The target is MlpB, from Weeksellaceae.

Target sequence: MDTVWTLVCCRTGHTTQIGELVPSDEVCMVNDAYIDKKQFEVKFDGKTYYGCCEMCKERIPKDATVRMAIDPYSHKQVDKANAVIAVTGNNGEVSYFENKENYAKYVKKQ

Starting nanobody, numbered sequentially: EVQLVESGGGLVQAGGSLRLSCVASGITISGRKMAWYRQPPGNERDWVATIDRYGTMYADSVKGRFTVSRDNAKNTLYLQMNSLEPEDTATYYCWDFMNQIWGQGTLVTVSS

A model of the two together, with the target as the first chain:
């Protein structure tokens, strides 16, 4: 059973639904994980990214690998600042889609 | 013990091609997020390419010239480098995101 958000014991459900969209400001883009609390905002090159700690804030401007991802449907490169983000793994792991159409097609085929 | 061992580096003329290998042990590379970085002499390491279970992505400076791939049966990550330029001269490193480890590196020297 995945408990990534289920740290909130006040809810009776303890599973994160795979396929659900999440807001970008609750994702650590360095660890590619949904963390259901506001993350540190990092502005870089006119875009906004999010990270979980001070080291993540410093890494984002210096390392393109934490700013870019591969869309699971199209297999094309996508900028995380512009992505549609969904939980796709058991431990709050997220994936980044170029647009809502790719996301919808991906989850339908699962 | 997790180990990454890069090889295939050498001296090559500009415009040439070279294929680097990274043999992994202690982990299974299939579907795993891994990358190639490079360190030019006297400079910091720069990202080159990443592969994960969904596909590949490349730094702008190598896009169209380099291709990352893997052979799951050999547990080996490859970097095919074509149309090499002197600016590609560097020590190339294989990186495993999960364990945050590097190999020892393999030197590529591109002569004009």
């Amino acid at each position: 059973m995945d408990t990534v958000w289920t740290l909130v014991c006040c809810r009776t459900g303890h599973t994160t639904q795979i396929g659900e969209l999440v807001p970008s400001d609750e994702v650590c883009m360095v660890n590619d994980a949904y963390i259901d609390k506001k993350q540190f905002e990092v502005k870089f090159d006119g875009k906004t990214y999010y990270g979980c700690c001070e080291m993540c804030k410093e890494r984002i401007p210096k390392d393109a690998t934490v700013r870019m991802a591969i869309d699971p449907y199209s297999h094309k490169q996508v900028d995380k600042a512009n992505a549609v983000i969904a939980v796709t793994g058991n431990n709050g792991e997220v994936s980044y889609f170029e647009n809502k159409e790719n996301y919808a097609k991906y989850v339908k085929k699962q | 013990e997790v180990q990454l061992v890069e090889s295939g580096g050498g001296l090559v003329q500009a415009g040439g091609s070279l294929r680097l290998s990274c043999v992994a042990s202690g982990i299974t590379i299939s579907g795993r997020k891994m990358a190639w970085y490079r360190q030019p002499p006297g400079n910091e390491r720069d990202w080159v390419a990443t592969i994960d279970r969904y596909g590949t992505m490349y730094a702008d400076s190598v896009k169209g010239r380099f291709t990352v791939s893997r052979d799951n049966a050999k547990n080996t990550l490859y970097l095919q480098m074509n149309s090499l330029e002197p600016e590609d001269t560097a020590t190339y490193y294989c990186w495993d995101f999960m364990n945050q480890i590097w190999g020892q590196g393999t030197l590529v020297t591109v002569s004009s």

All structures here were modeled, so every effect on binding is a prediction rather than a measurement.

The first candidate, M98R, replaced a methionine in the binder's CDR3 loop that had no lasting contact with MlpB. It ranked about level with the start and was not kept. Arginine found no steady partner either, and a salt bridge between binder Arg53 and target Glu93 disappeared at no evident cost.

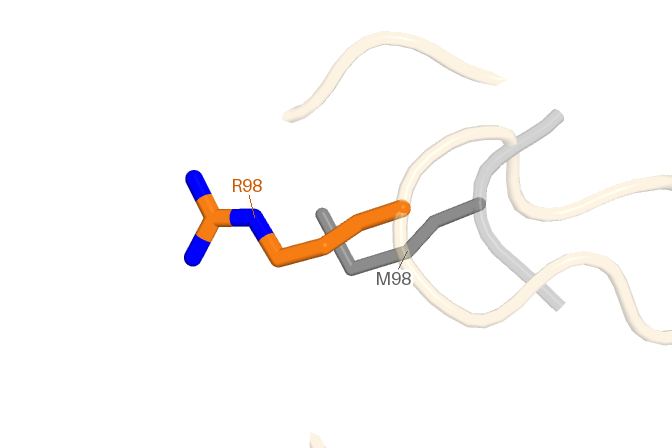
M98R, with the old side chain gray and the new one orange; target residues, blue in other close-ups, are too distant to appear. Throughout, dashed lines are the polar contacts of just the one model drawn; the discussion ignores those that don't recur across predictions.

S30E/R53E/M98P reversed the charge facing target Glu93 and changed two binder residues without regular partners. This candidate ranked lower. It could not be placed reliably on the target, so repulsion from that glutamate and a proline-distorted loop remained only possibilities.

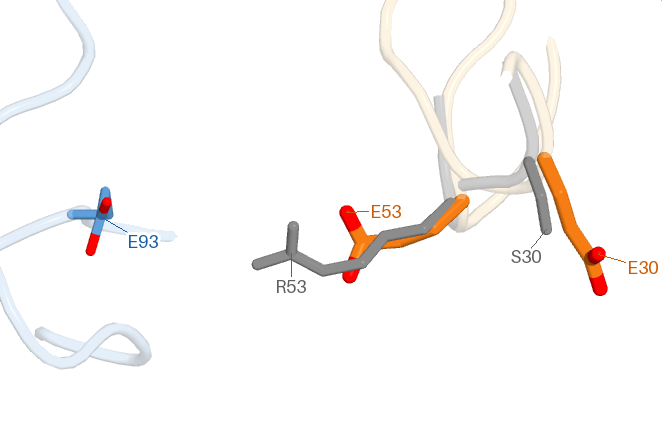
R53E and S30E, with target Glu93.

D52N/R53N/Y54F altered CDR2, where Asp52 grazed target Ile70, Arg53 paired with Glu93, and Tyr54 lay against Ile70 and Pro72 with a backbone hydrogen bond to His75. It underperformed badly in silico. No dependable binding geometry emerged, leaving no contacts to explain the drop.

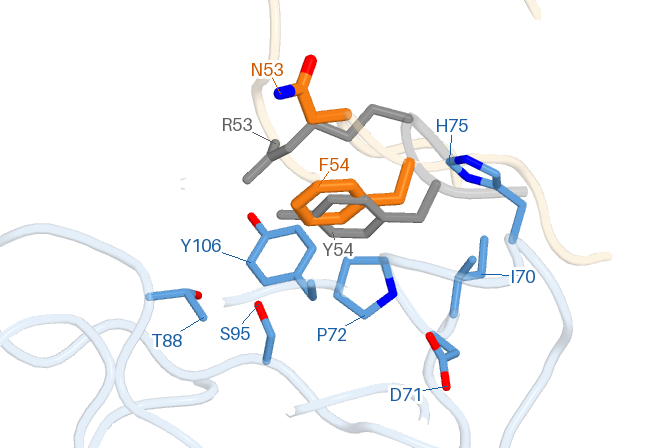
Y54F and R53N, with target residues including Ile70, Pro72 and His75.

D52E lengthened the aspartate that grazed target Ile70 by one carbon. It ranked higher and became the running best. Glu52 now rested against that isoleucine, suggesting that the extra reach helped. Binder Tyr37 also gained contacts with target Arg59 and Asp63, although CDR2 lost its bonds to Glu93 and His75, and binder Lys33 came near the like charge of target Lys80.

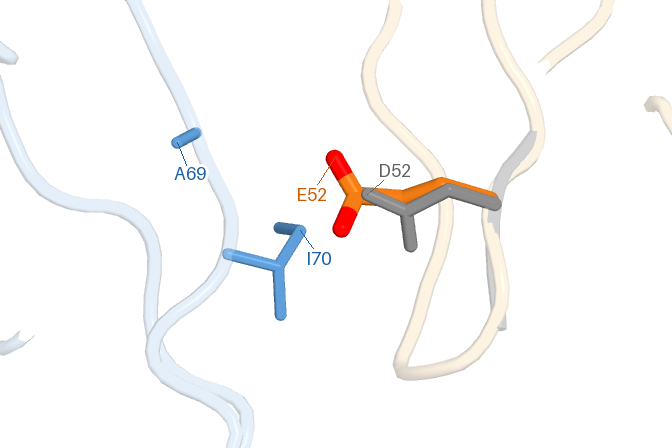
D52E beside target Ala69 and Ile70, with the old binder overlaid on the new pose.

Next came T50W/Y54F/M98R. Binder Thr50 had hydrogen-bonded to target Thr65, Tyr54 had touched Ile70, Pro72 and His75 while bonding to Tyr106, and Met98 had skimmed Arg11. The combination was expected to enhance affinity, and all three changes were carried forward. Trp50 spread across target Thr65 and Met68, while Phe54 nestled against Ile70, Pro72 and Tyr106 and regained the backbone bond to His75. Arg98 had no stable partner. Better nonpolar packing plausibly helped, though neither aromatic change was tested alone.

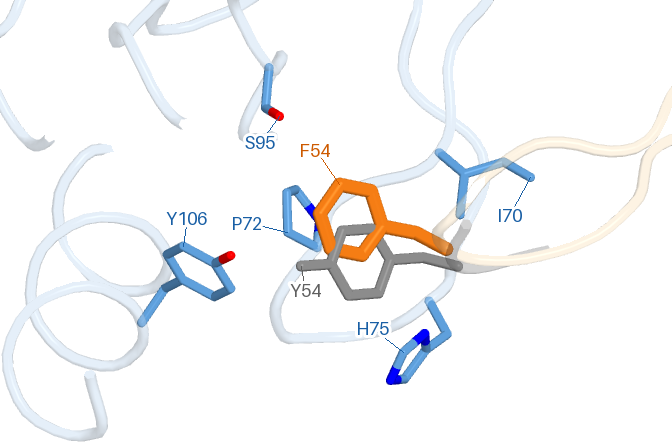
Y54F among target Ile70, Pro72, His75, Ser95 and Tyr106.

R53H/R98W/Q100I replaced binder Arg53, then bonded to the backbone of target Thr88, along with the unengaged Arg98 and a glutamine resting on target Cys9. It ranked far below the running best. Trp98 reached target Asn31, but His53 had no steady contact and Ile100 only brushed the target's Leu7 and Arg59. The losses apparently outweighed the gain.

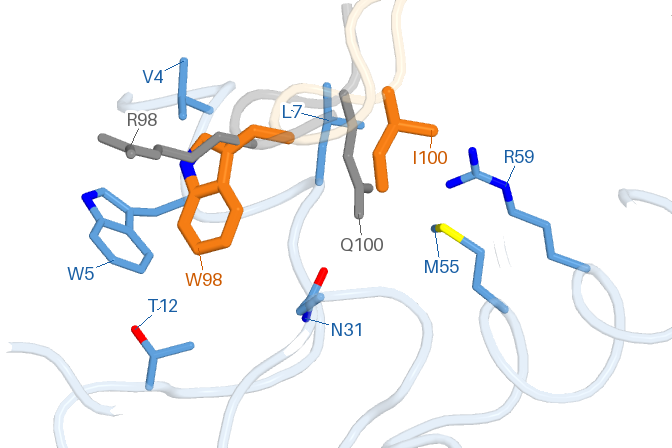
Q100I and R98W, with target residues including Leu7, Asn31 and Arg59.

W95Y swapped the CDR3 tryptophan lying against target Arg59 for a smaller ring. Predicted affinity was essentially unchanged, and the running best stood. Tyrosine kept the packing and added a hydrogen bond to that arginine, perhaps just compensating for its reduced surface.

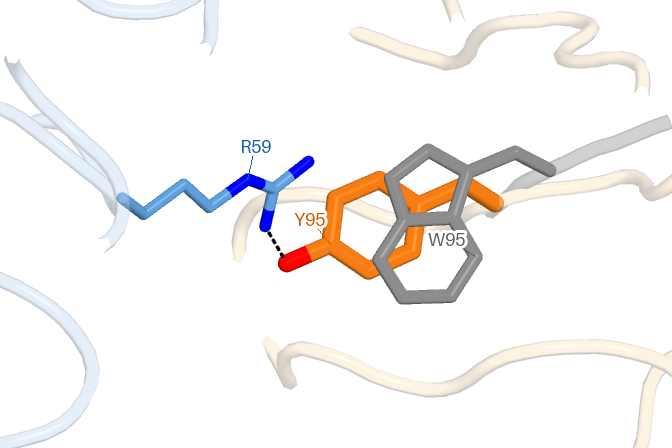
W95Y beside target Arg59.

T56I/W95Y/Q100M combined the same swap with changes at binder Thr56, which grazed target Ile70, and Gln100, which sat on target Cys9. This candidate outperformed the running best in silico and took its place. Ile56 remained marginal, Tyr95 again bonded to target Arg59, and Met100 covered the target's Cys9, Cys10 and Val30. Binder Arg98 also gained a bond to the backbone of target Asn91. Since W95Y alone was neutral, a flexible methionine fitting this nonpolar patch was an appealing explanation, but its effect was never isolated.

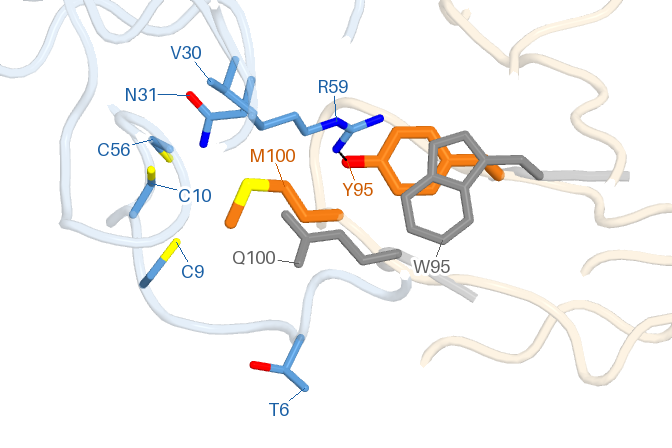
Q100M and W95Y, with target residues including Cys9, Cys10, Val30 and Arg59.

In R53K/F97L/R98D, the outgoing Arg53 had lightly touched target Thr88 and Tyr106, Phe97 had covered Thr65 and Val66, and Arg98 had held the Asn91 backbone. The set was expected to reduce affinity sharply. Lys53 and Leu97 made only glancing contacts, Asp98 made no lasting ones, and binder Lys33 and Tyr37 lost hydrogen bonds. Removing the ring and reversing a charge may both have loosened CDR3.

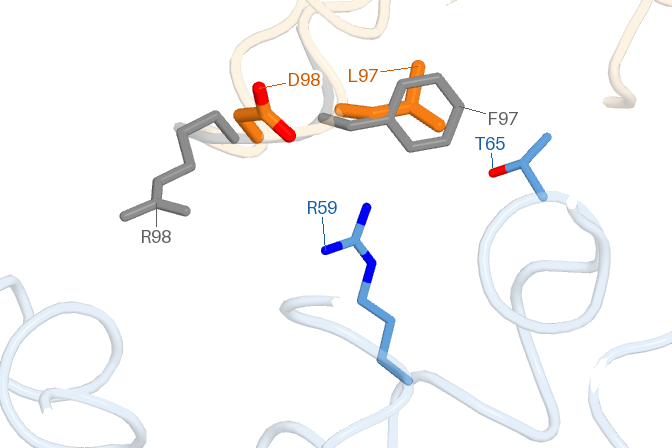
R98D and F97L with target Arg59 and Thr65, the old binder overlaid on the new pose.

G55K/Y95N/I101V changed the tyrosine on target Arg59, plus binder Gly55 and Ile101, which skimmed target Ile70 and Leu7, respectively. It ranked much lower. Asn95 kept the hydrogen bond but not the packing, and Val101 fell out of contact. Lys55 settled on target Ile70 and His75, possibly displacing binder Phe54, which left Ile70 and Pro72. The salt bridge from binder Lys33 to target Asp32 also broke.

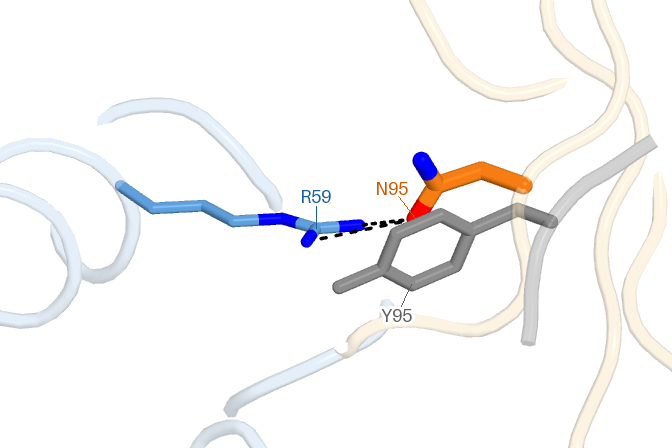
Y95N beside target Arg59.

W50I/F54L/M57Y exchanged three packing residues: Trp50 on target Thr65 and Met68, Phe54 on target Ile70, Pro72, His75 and Tyr106, and Met57 on target Ile70 and Gln77. In silico, it underperformed by a wide margin. The modeled complex was too uncertain to interpret, though losing two aromatic contacts was a plausible cause.

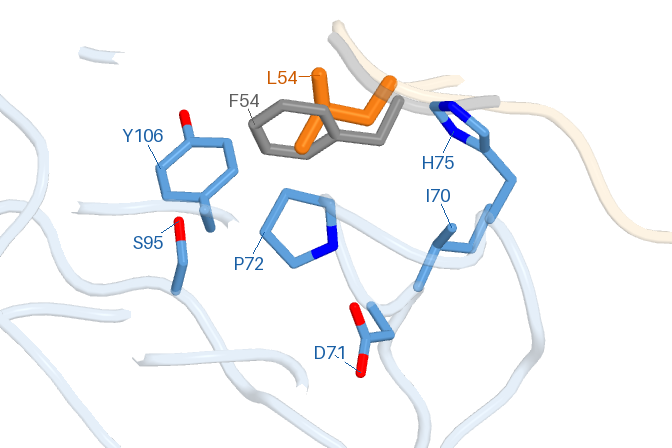
F54L, with target residues including Ile70, Pro72, His75 and Tyr106.

R53Y/F54S/F97W replaced the binder's loosely engaged Arg53, its ring near target Pro72, and its ring on target Thr65 and Val66. A large reduction in affinity was predicted. Neither Tyr53 nor Ser54 held a contact, and Trp97 merely grazed target Val30, Asn31 and Asp32. Serine was probably too small for its site, and tryptophan perhaps too bulky.

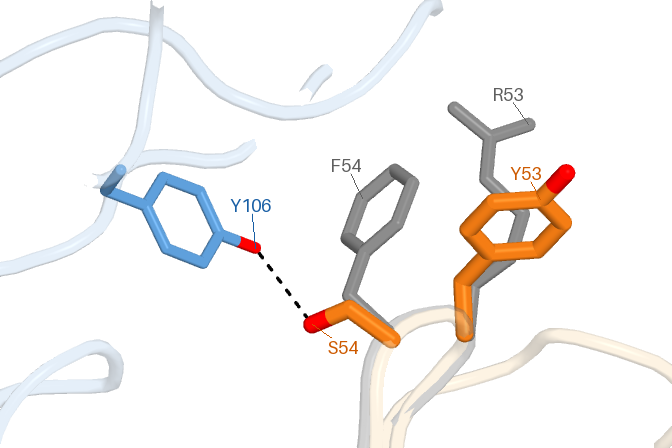
F54S and R53Y with target Tyr106, the old binder overlaid on the new pose.

K33R/G55L/F97W involved binder Lys33, which paired with target Asp32 and bonded to the Thr65 backbone, along with the glycine near target Ile70 and the phenylalanine on Thr65 and Val66. This candidate ranked far lower. All three replacements were larger and might have crowded the interface, but there was no trustworthy pose to confirm that.

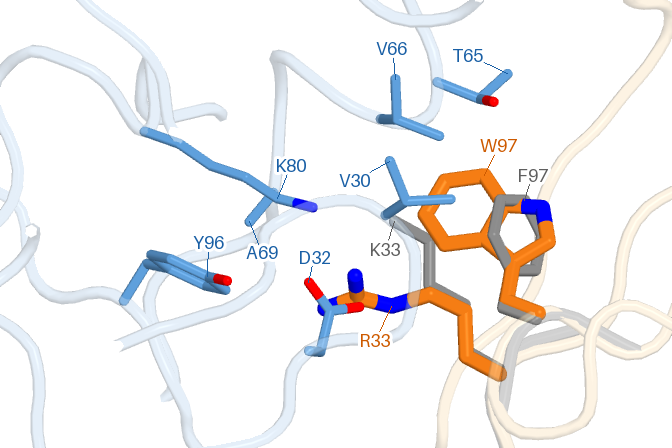
F97W and K33R overlaid on the earlier pose, with target residues including Asp32, Thr65 and Val66.

F54L changed only the ring that met target Ile70, Pro72, His75 and Tyr106. It was expected to reduce affinity greatly. Leucine retained contact with just Pro72 and His75, and the binder shifted. Hydrophobicity alone seemed insufficient here.

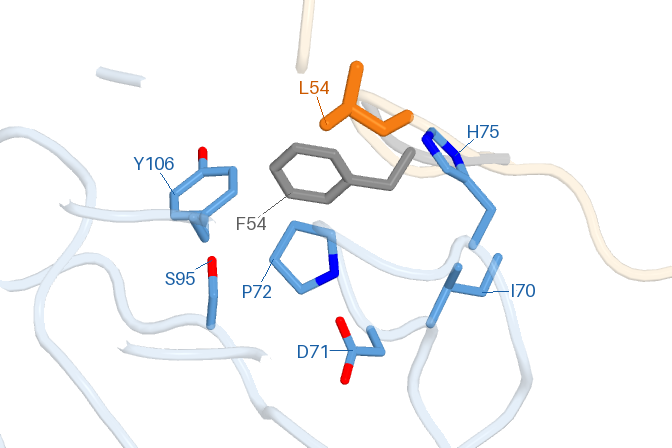
F54L alone, with target residues including Ile70, Pro72, His75 and Tyr106.

F54Q put a polar side chain in place of the same ring. It underperformed heavily in silico. Glutamine preserved contact with target Ile70 and Pro72 and the backbone bond to His75, but no longer packed against His75 or Tyr106. Together with the leucine result, this suggested that spanning the whole patch took an aromatic ring.

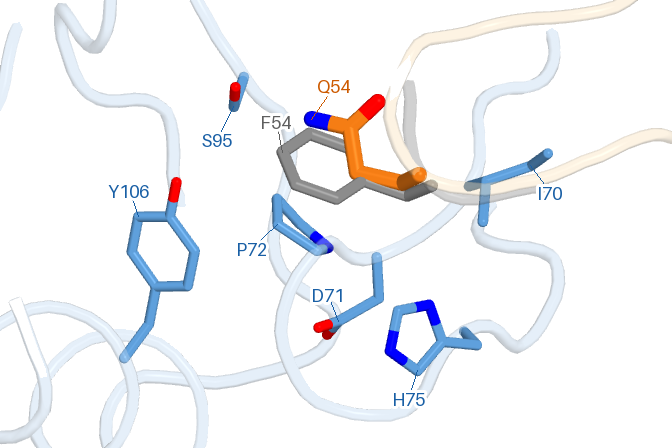
F54Q, with target residues including Ile70, Pro72, His75 and Tyr106.

G31K/W50T/R53P removed the tryptophan on target Thr65 and Met68 and altered the binder's unengaged Gly31 and lightly engaged Arg53. The ranking was much lower. Thr50 recovered its hydrogen bond to target Thr65 without the ring's packing, Lys31 and Pro53 found no partners, and binder Lys33, Tyr37 and Phe54 lost hydrogen bonds. That fitted a useful role for Trp50, although proline could also have distorted CDR2.

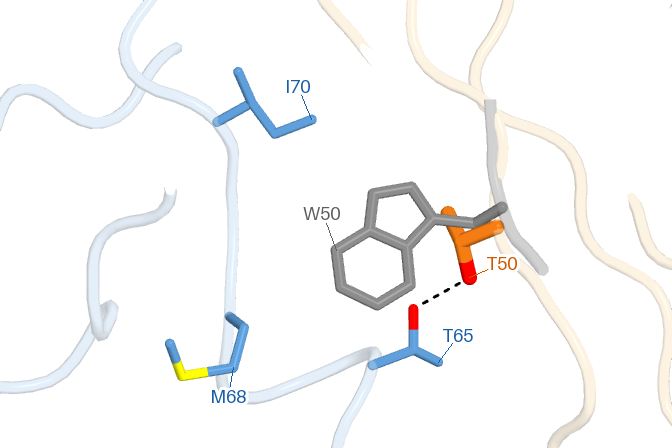
W50T beside target Thr65, Met68 and Ile70.

F54S/G55P/F97L replaced the binder's rings on the target's Pro72 and Thr65 patches, plus the glycine bordering target Ile70. Affinity was expected to fall steeply. No convincing complex formed in the model, so lost aromatic surface and a constrained backbone were only likely suspects.

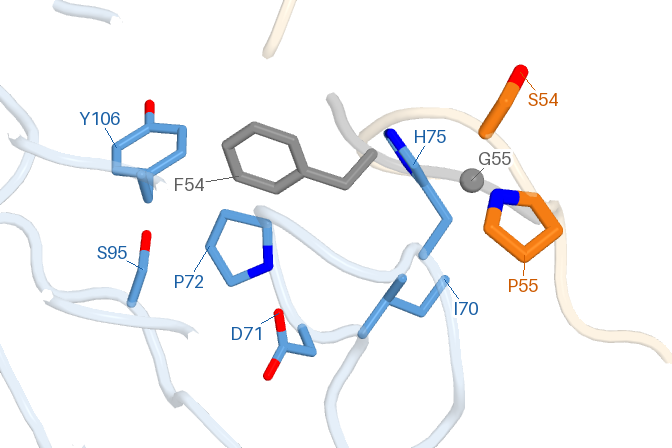
F54S and G55P overlaid on the earlier pose, with target residues including Ile70, Pro72 and His75.

The overall best was T50W/D52E/Y54F/T56I/W95Y/M98R/Q100M. It ranked far higher than the start, with moderate confidence in its predicted interface.

Final sequence: EVQLVESGGGLVQAGGSLRLSCVASGITISGRKMAWYRQPPGNERDWVAWIERFGIMYADSVKGRFTVSRDNAKNTLYLQMNSLEPEDTATYYCYDFRNMIWGQGTLVTVSS

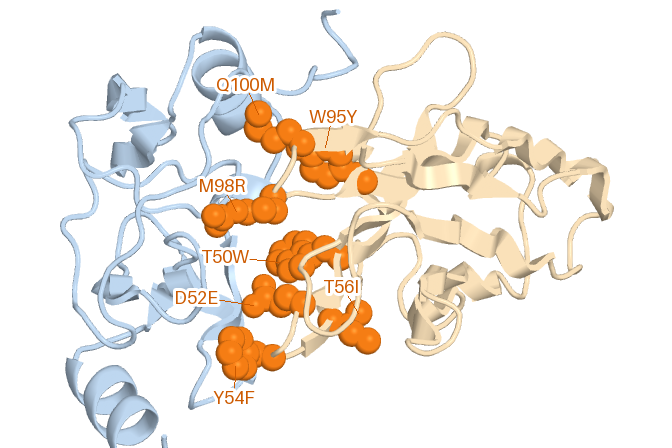
The final complex, with the target pale blue, the binder pale orange and the changed side chains as orange spheres.

Against MlpB, the predictions favored aromatic side chains across several neighboring patches. The clearest case was binder position 54, where phenylalanine spanned target Ile70, Pro72, His75 and Tyr106. Single changes also supported glutamate over aspartate at 52, beside target Ile70, and either tyrosine or tryptophan at 95, against target Arg59. Evidence from combined changes was less certain, but pointed to Trp50 on target Thr65 and Met68, Phe97 on target Thr65 and Val66, and Met100 on target Cys9, Cys10 and Val30.

Around that packing, the favored models kept binder Lys33 paired with target Asp32, and framework Tyr37 hydrogen-bonded to target Arg59, Asp63 and Thr65. The predictions argued most directly against nonaromatic residues at binder position 54. Every candidate that replaced the binder's Arg53, Gly55 or Phe97 also ranked lower, so those were best left alone, though none was ever changed by itself.